User: A tryptophan stands out at a mostly helical site on my target, a TetR/AcrR family transcriptional regulator from Rhodobacterales. What does a nanobody need to fit there?

Target: MKSVVPDPLSAEDADPRRAAILTAATEVFARYGFKRTSMEDIASAAGLSRTALYQYYRSKQDIFRSLVGWYFGQVVTRVETALEPGLPPERALAAAFAAKLGPEMRLLLDSPHGEELMDGGFDAASDLVAEGERRVATLLEQWLLNEAGAGRITLPDDDAAALAAMMVAALHGLKMTPGIGYDPLLASMGRLAALFGRGLRP

Starting nanobody: QVQLVESGGGMVQPGGSLRLSCAASGFTFRLYIMSWVRRAPGKGPEWVSAIYPSGRIKNYADSVKGRFTISRDNAKNTLYLQMNSLKPEDTALYYCAAFLIFSPERHWGQGTQVTVSS

Structure prediction before any mutation:
Amino acid sequence: MKSVVPDPLSAEDADPRRAAILTAATEVFARYGFKRTSMEDIASAAGLSRTALYQYYRSKQDIFRSLVGWYFGQVVTRVETALEPGLPPERALAAAFAAKLGPEMRLLLDSPHGEELMDGGFDAASDLVAEGERRVATLLEQWLLNEAGAGRITLPDDDAAALAAMMVAALHGLKMTPGIGYDPLLASMGRLAALFGRGLRP
Amino acid sequence: QVQLVESGGGMVQPGGSLRLSCAASGFTFRLYIMSWVRRAPGKGPEWVSAIYPSGRIKNYADSVKGRFTISRDNAKNTLYLQMNSLKPEDTALYYCAAFLIFSPERHWGQGTQVTVSS
């Protein structure tokens, strides 16, 4: 019997040691916060000596940057896949907004520091967060231009870049809602997609 | 060879309880995120709960919060799901899954059927 479970993680390298280190670090950061986490804490959680851990990563900053870079790499891939040409705009945007969050983030929402990790709010990775957000905005802009060029939507004010940036900013604002759970967040993203999509009808 | 074997399913009345188990072998269980996923008749898969390697961070779908408890015993390589106050909408095939966030590798069991009949 085939079992189909949505899995937004792409097929990448087959280095289970690095994947185990990053998974352990995610748990430690979510539990203690970035500032209070040490390399020793991560090594212990990953079942490695401190020396062995340093063969893979030079610092907790490097580990955190790898986590953020990988997460946004997955976000960009999922959003690109979700933005299919020719879908009703409400459906395409709902799929893309949901894809931006990703199901692996369910684990972080109820942890003491998971909200902090989801936002990438440390200076150590702020450039990667900004780059990821720019790529998502570019994907939305390109989709808007293509659909408008095909006559399937009407752009307000002919400013696809501004609208794409507004969509990304709105999603960021939803994520900042204190205490929001994963399913309510997805529902709010869907309502936002419906609102934007209705505004795009020809 | 990797194996995840679920057990503890069955038929139960609404309001009843069941405890699912998942015995793991063939991989380093203590390093993996473990989860339960269910597939109700005519529906796609639904994530139910997950637990981080240490067992200290746990998450639940809103539909099961307060009724289900996930736990793990890393010494016995076993994952658990205690299901209380069961409802007809909990009827599904329940799968045990293991993954690492940063790897495409996924391990799945064959599932154990839970049926809650009114």

Expert: The structures and binding effects here all come from computation, not experiment. With each chain numbered sequentially, rather than by an antibody scheme, that tryptophan is target Trp70. The binder's CDR3 loop lies against it and target Thr23, while CDR2 covers target Glu27, Arg31 and Leu107. Each variant is compared with its parent, the best design so far.

User: What does binder Tyr52 to Lys do?

Expert: It ranks worse. In the parent, this CDR2 ring rests against target Thr26, Glu27 and Leu107. The variant has no reliable pose, but a charged lysine plausibly makes a poor neighbour for the leucine.

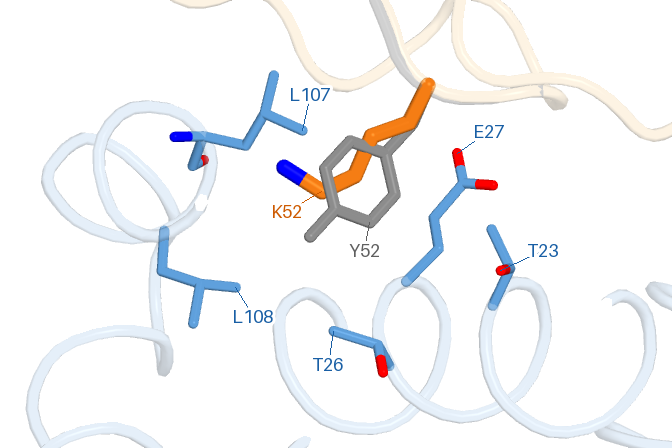
Tyr52 to Lys, overlaid on the parent's pose, with the old side chain gray, the new one orange, and target residues including Thr26, Glu27 and Leu107 blue. Each close-up shows one of several predicted models, with close polar atoms joined by dashes; the text goes by what most predictions agree on, which may be fewer bonds.

User: And Ser54 to Tyr?

Expert: Predicted affinity decreases. This CDR2 serine hydrogen-bonds to target Glu27 through both backbone and side chain. Tyrosine may be too long to reproduce that arrangement, though its placement is uncertain.

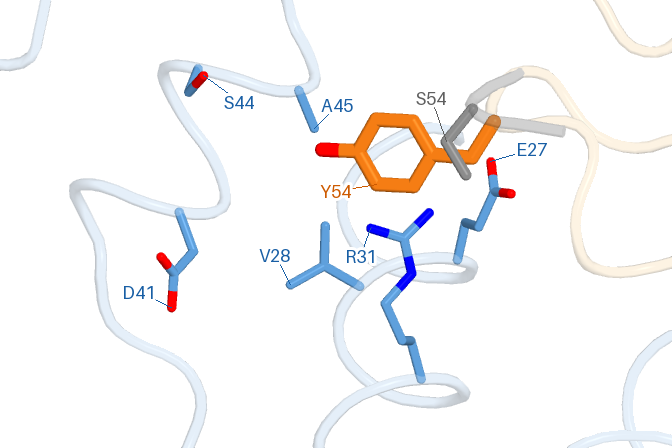
Ser54 to Tyr, near target Glu27, Val28 and Arg31.

User: What about Ile33 to Gln, in CDR1?

Expert: The variant ranks worse. Isoleucine touches target Thr23 and Leu107, a patch that probably suits hydrocarbon better than a polar amide. The prediction is too uncertain to assign glutamine any contacts.

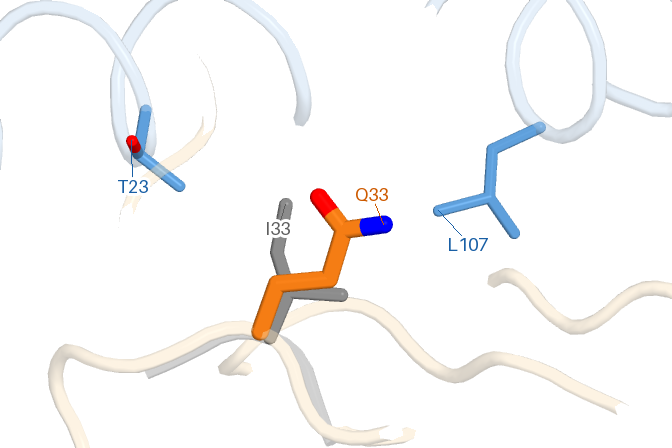
Ile33 to Gln, beside target Thr23 and Leu107.

User: How does Tyr52 to Phe fare?

Expert: It ranks far better and becomes the parent. Phenylalanine keeps the contacts with target Thr26, Glu27 and Leu107, while binder Asp62 in the framework loses its hold on target Asp183. These contacts do not explain the gain. One possibility is that the tyrosine hydroxyl is costly to take out of water.

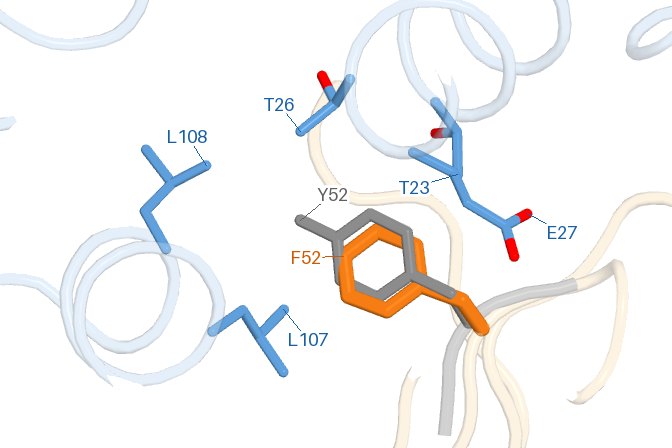
Tyr52 to Phe, with target Thr26, Glu27 and Leu107.

User: What happens with Ile57 to Pro?

Expert: Predicted affinity decreases sharply. This CDR2 isoleucine spans target Glu27, Ala30 and Arg31 on a helix and Ser111 and Pro112 on a loop. No dependable pose emerges with proline, which may both shorten that reach and distort the binder's backbone.

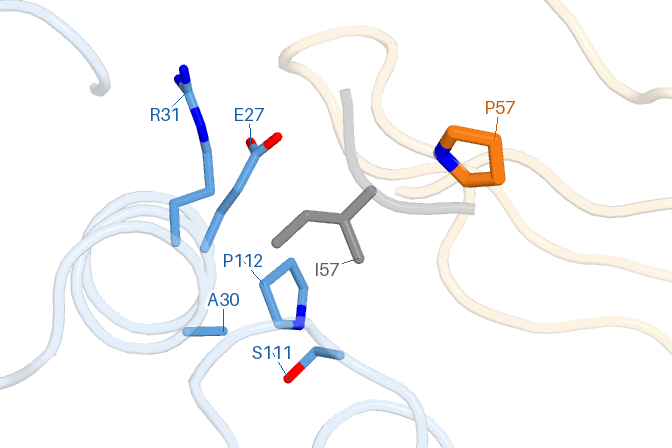
Ile57 to Pro, overlaid on the parent's pose, with target Ala30, Arg31 and Ser111.

User: Suppose Phe52 to Asn comes with Phe102 to Val?

Expert: Together they rank far worse. In the parent, Phe52 covers target Thr26, Glu27 and Leu107, and Phe102 in CDR3 sits among target Ala19, Leu22, Thr23, Leu67 and Trp70. The variant cannot be placed reliably. Lost nonpolar surface is a possible cause, but neither edit can be blamed alone.

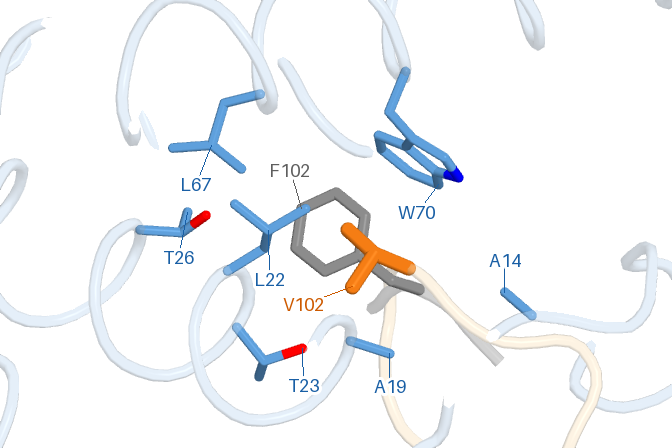
Phe102 to Val, among target Ala19, Leu22, Leu67 and Trp70.

User: And Ile101 to Lys, in CDR3?

Expert: There is a large decrease in predicted affinity. Lysine keeps the backbone hydrogen bond to target Thr23 and contact with Thr26 and Trp70, but loses target Glu104 and Leu107. The pose shifts, with binder Leu100 leaving target Thr23 and binder Asn59 meeting target Arg106. A charge seems poorly tolerated in these largely nonpolar surroundings.

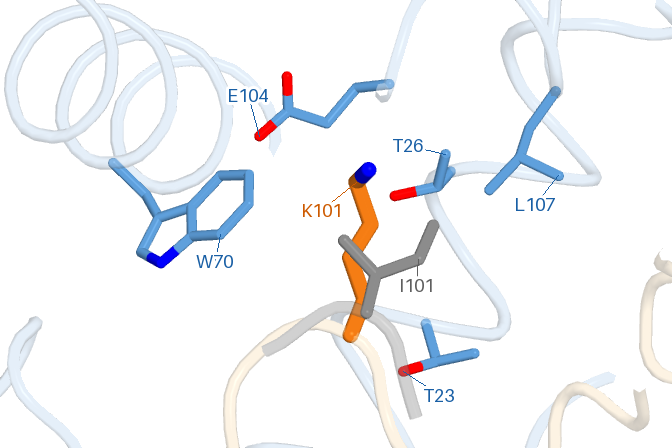
Ile101 to Lys, with target Thr26, Trp70, Glu104 and Leu107.

User: What does Pro53 to Asn do?

Expert: It ranks worse. The CDR2 proline only grazes target Thr23 and Glu27. Asparagine adds a backbone hydrogen bond to Glu27, and binder Phe52 reaches target Leu108, so the contacts alone do not account for the result. Proline's rigidity may help shape the loop.

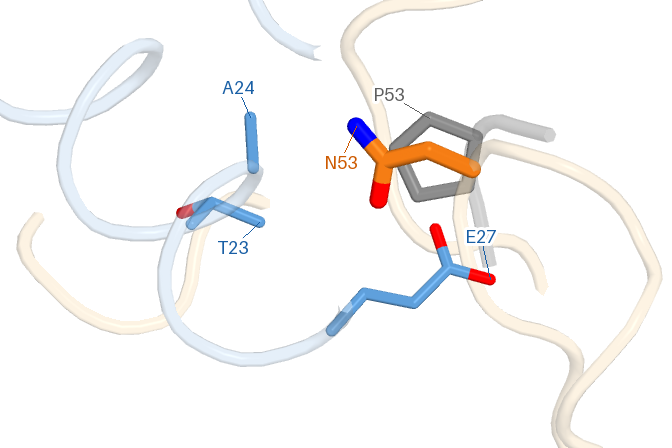
Pro53 to Asn, near target Thr23, Ala24 and Glu27.

User: How about Ile57 to Tyr with Phe102 to Trp?

Expert: This pair ranks far worse. Tyrosine keeps most of isoleucine's neighbours but loses target Ala30. Tryptophan retains target Ala19, Leu22 and Trp70, and trades Thr23 and Leu67 for Ala14. Either larger side chain might fit poorly, and their effects cannot be separated.

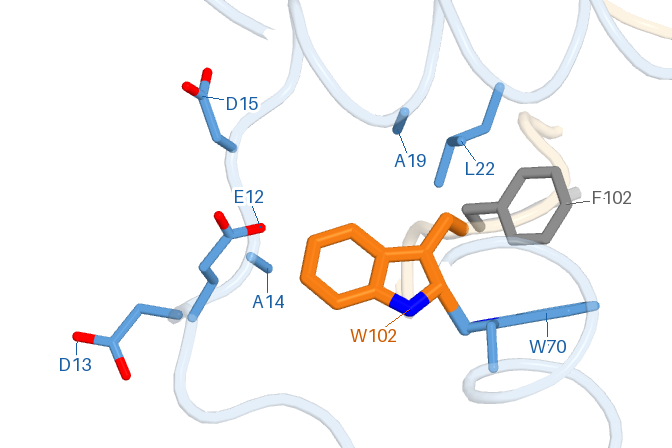
Phe102 to Trp, with target Ala14, Ala19, Leu22 and Trp70.

User: And Ile33 to Asn?

Expert: Predicted affinity decreases greatly. In this parent isoleucine rests on target Thr23, whereas asparagine hardly reaches Thr23 or Leu107. Binder Ile57 also loses target Glu27, although binder Asn59 gains a hydrogen bond to the backbone of target Arg106. Taken with the glutamine variant, this suggests that position 33 needs nonpolar bulk.

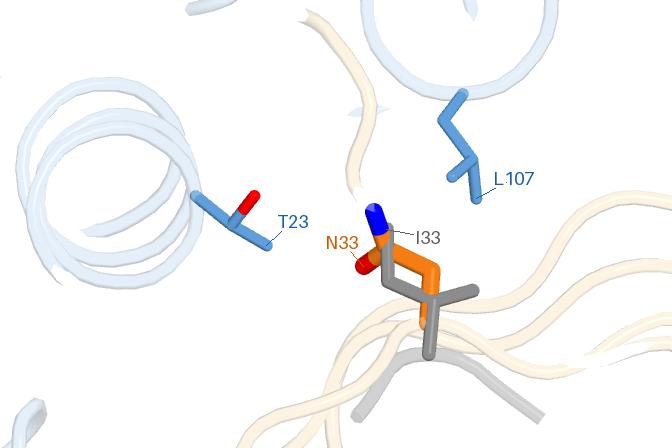
Ile33 to Asn, beside target Thr23 and Leu107.

User: What about Ile101 to Leu?

Expert: Predicted affinity increases, and the edit joins Phe52 in the parent. Leucine keeps the backbone hydrogen bond to target Thr23 and contact with Thr26, but gives up Trp70, Glu104 and Leu107. Meanwhile binder Pro53 settles against target Thr23. The contacts offer no clear explanation, though moving the branch away from the backbone may ease the fit without adding a charge.

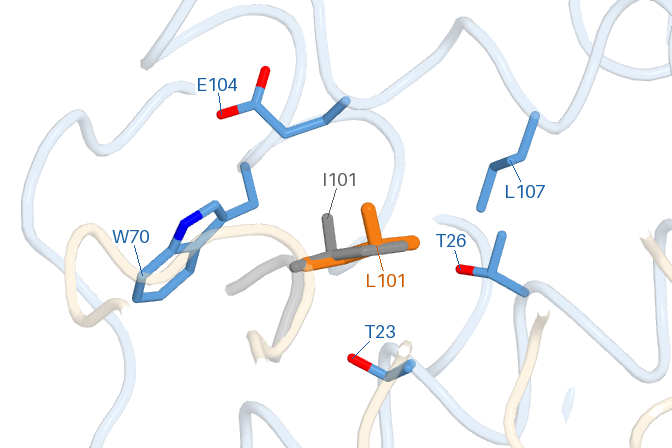
Ile101 to Leu, with target Thr23, Thr26 and Trp70.

User: Next door, what does Leu100 to His do?

Expert: The variant ranks far worse. Leucine lies on target Ala19, Ala20 and Thr23, a stretch of helix lined with methyl groups. A polar ring probably matches that surface less well, although the variant gives no trustworthy pose to confirm it.

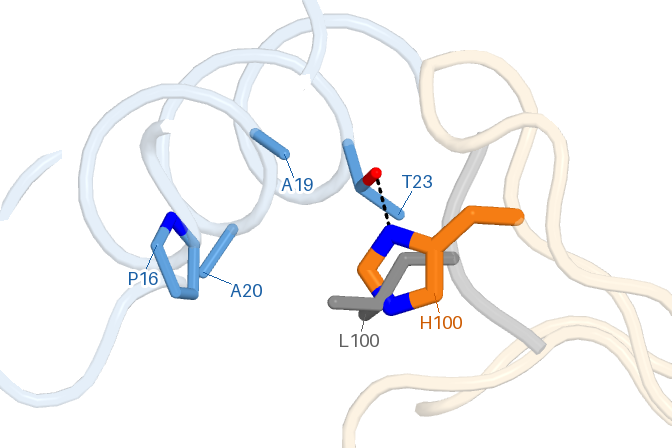
Leu100 to His, near target Pro16, Ala19, Ala20 and Thr23.

User: How does Pro53 to Val compare?

Expert: It ranks far worse. Proline now sits against target Thr23, while valine only brushes Thr23, Ala24 and Glu27. Target Thr23 also gains binder Phe52 as a neighbour and loses binder Leu100. Since polar and nonpolar replacements both lower the ranking, proline's ring shape may be what matters.

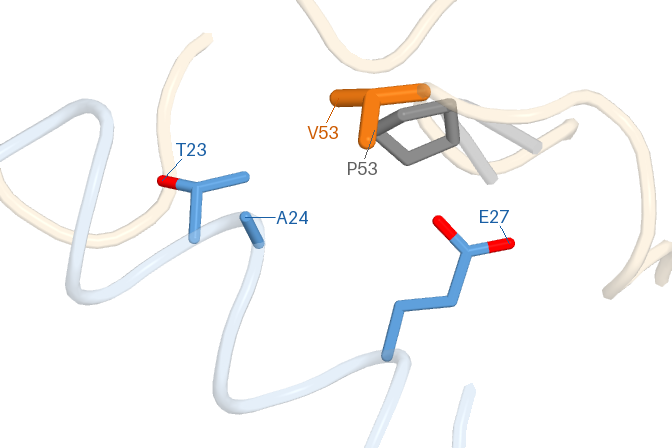
Pro53 to Val, with target Thr23, Ala24 and Glu27.

User: And Phe52 to Leu together with Arg56 to Val?

Expert: Predicted affinity is essentially unchanged, so the parent stays. Leucine touches target Glu27 and Leu107, as phenylalanine does. Valine keeps contact with target Arg31 while removing a nearby like charge, and binder Ser54 gains a hydrogen bond to that arginine. Binder Asn59 shifts its packing from target Leu107 to Arg106, while binder Ile57 and Pro104 lose target Glu27 and Asp13, respectively. The edits could each be neutral, or they could cancel.

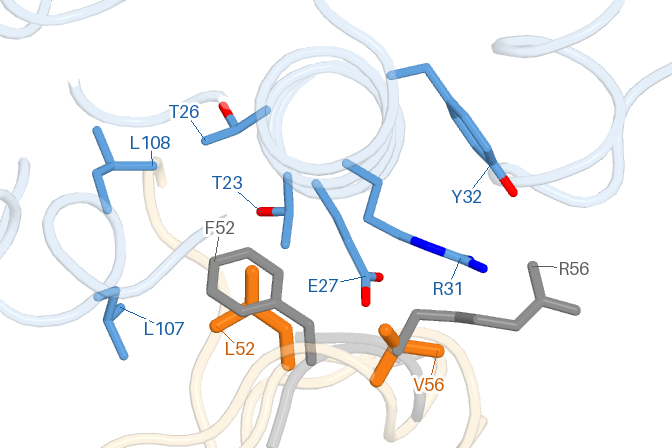
Phe52 to Leu and Arg56 to Val, with target Glu27, Arg31 and Leu107.

User: What happens with Phe102 to Gly plus Pro104 to Ser?

Expert: The variant ranks better, and both edits are kept. Phenylalanine's packing against target Leu22, Leu67 and Trp70 disappears, but the glycine backbone hydrogen-bonds to Trp70 and to the backbone of target Ala14. Where proline simply rests on target Asp13, serine hydrogen-bonds to it through backbone and side chain. Binder Leu101 also reaches target Leu67. A more flexible CDR3 seems to exchange packing for hydrogen bonds, though the credit belongs to the pair.

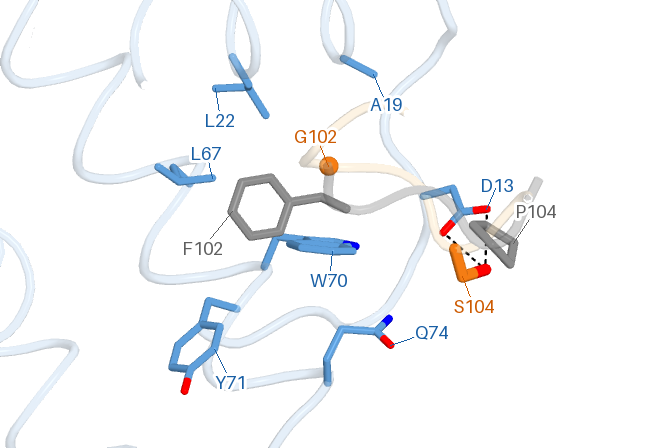
Phe102 to Gly and Pro104 to Ser, with target Asp13, Leu22, Leu67 and Trp70.

User: Which design is best overall?

Expert: The one carrying Tyr52 to Phe, Ile101 to Leu, Phe102 to Gly and Pro104 to Ser. It ranks far better than the start, and its interface is predicted with confidence.

Its sequence: QVQLVESGGGMVQPGGSLRLSCAASGFTFRLYIMSWVRRAPGKGPEWVSAIFPSGRIKNYADSVKGRFTISRDNAKNTLYLQMNSLKPEDTALYYCAAFLLGSSERHWGQGTQVTVSS

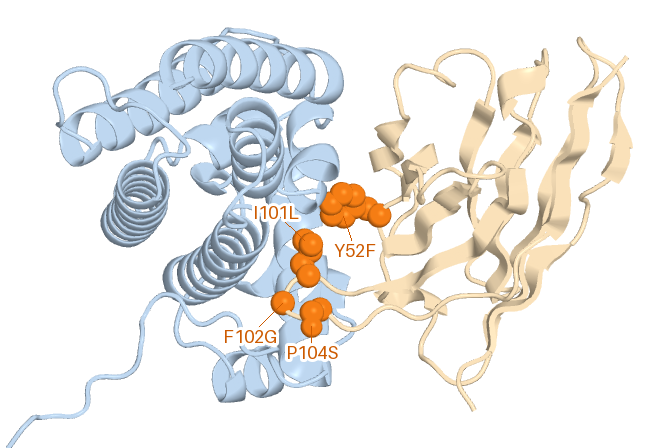
The whole final complex, with the target pale blue, the binder pale orange, and side chains that differ from the start as orange spheres.

User: So what does this target want from a binder?

Expert: The predictions favor nonpolar cover over target Ala19, Thr23, Thr26 and Leu107, supplied by binder Ile33, Phe52, Leu100 and Leu101. In CDR2 they also favor a rigid Pro53, a small Ser54 that hydrogen-bonds to target Glu27, and Ile57 bridging helix and loop. In CDR3 they favor Gly102 and Ser104 together, hydrogen-bonding to target Asp13, Ala14 and Trp70. A modelled salt bridge from binder Lys65 to target Asp110 adds to the interface, though no variant tests it.

They argue against lysine at binder positions 52 and 101, amides at 33, histidine at 100, tyrosine at 52 or 54, proline at 57, and asparagine or valine at 53. Enlarging 57 and 102 together is also disfavored.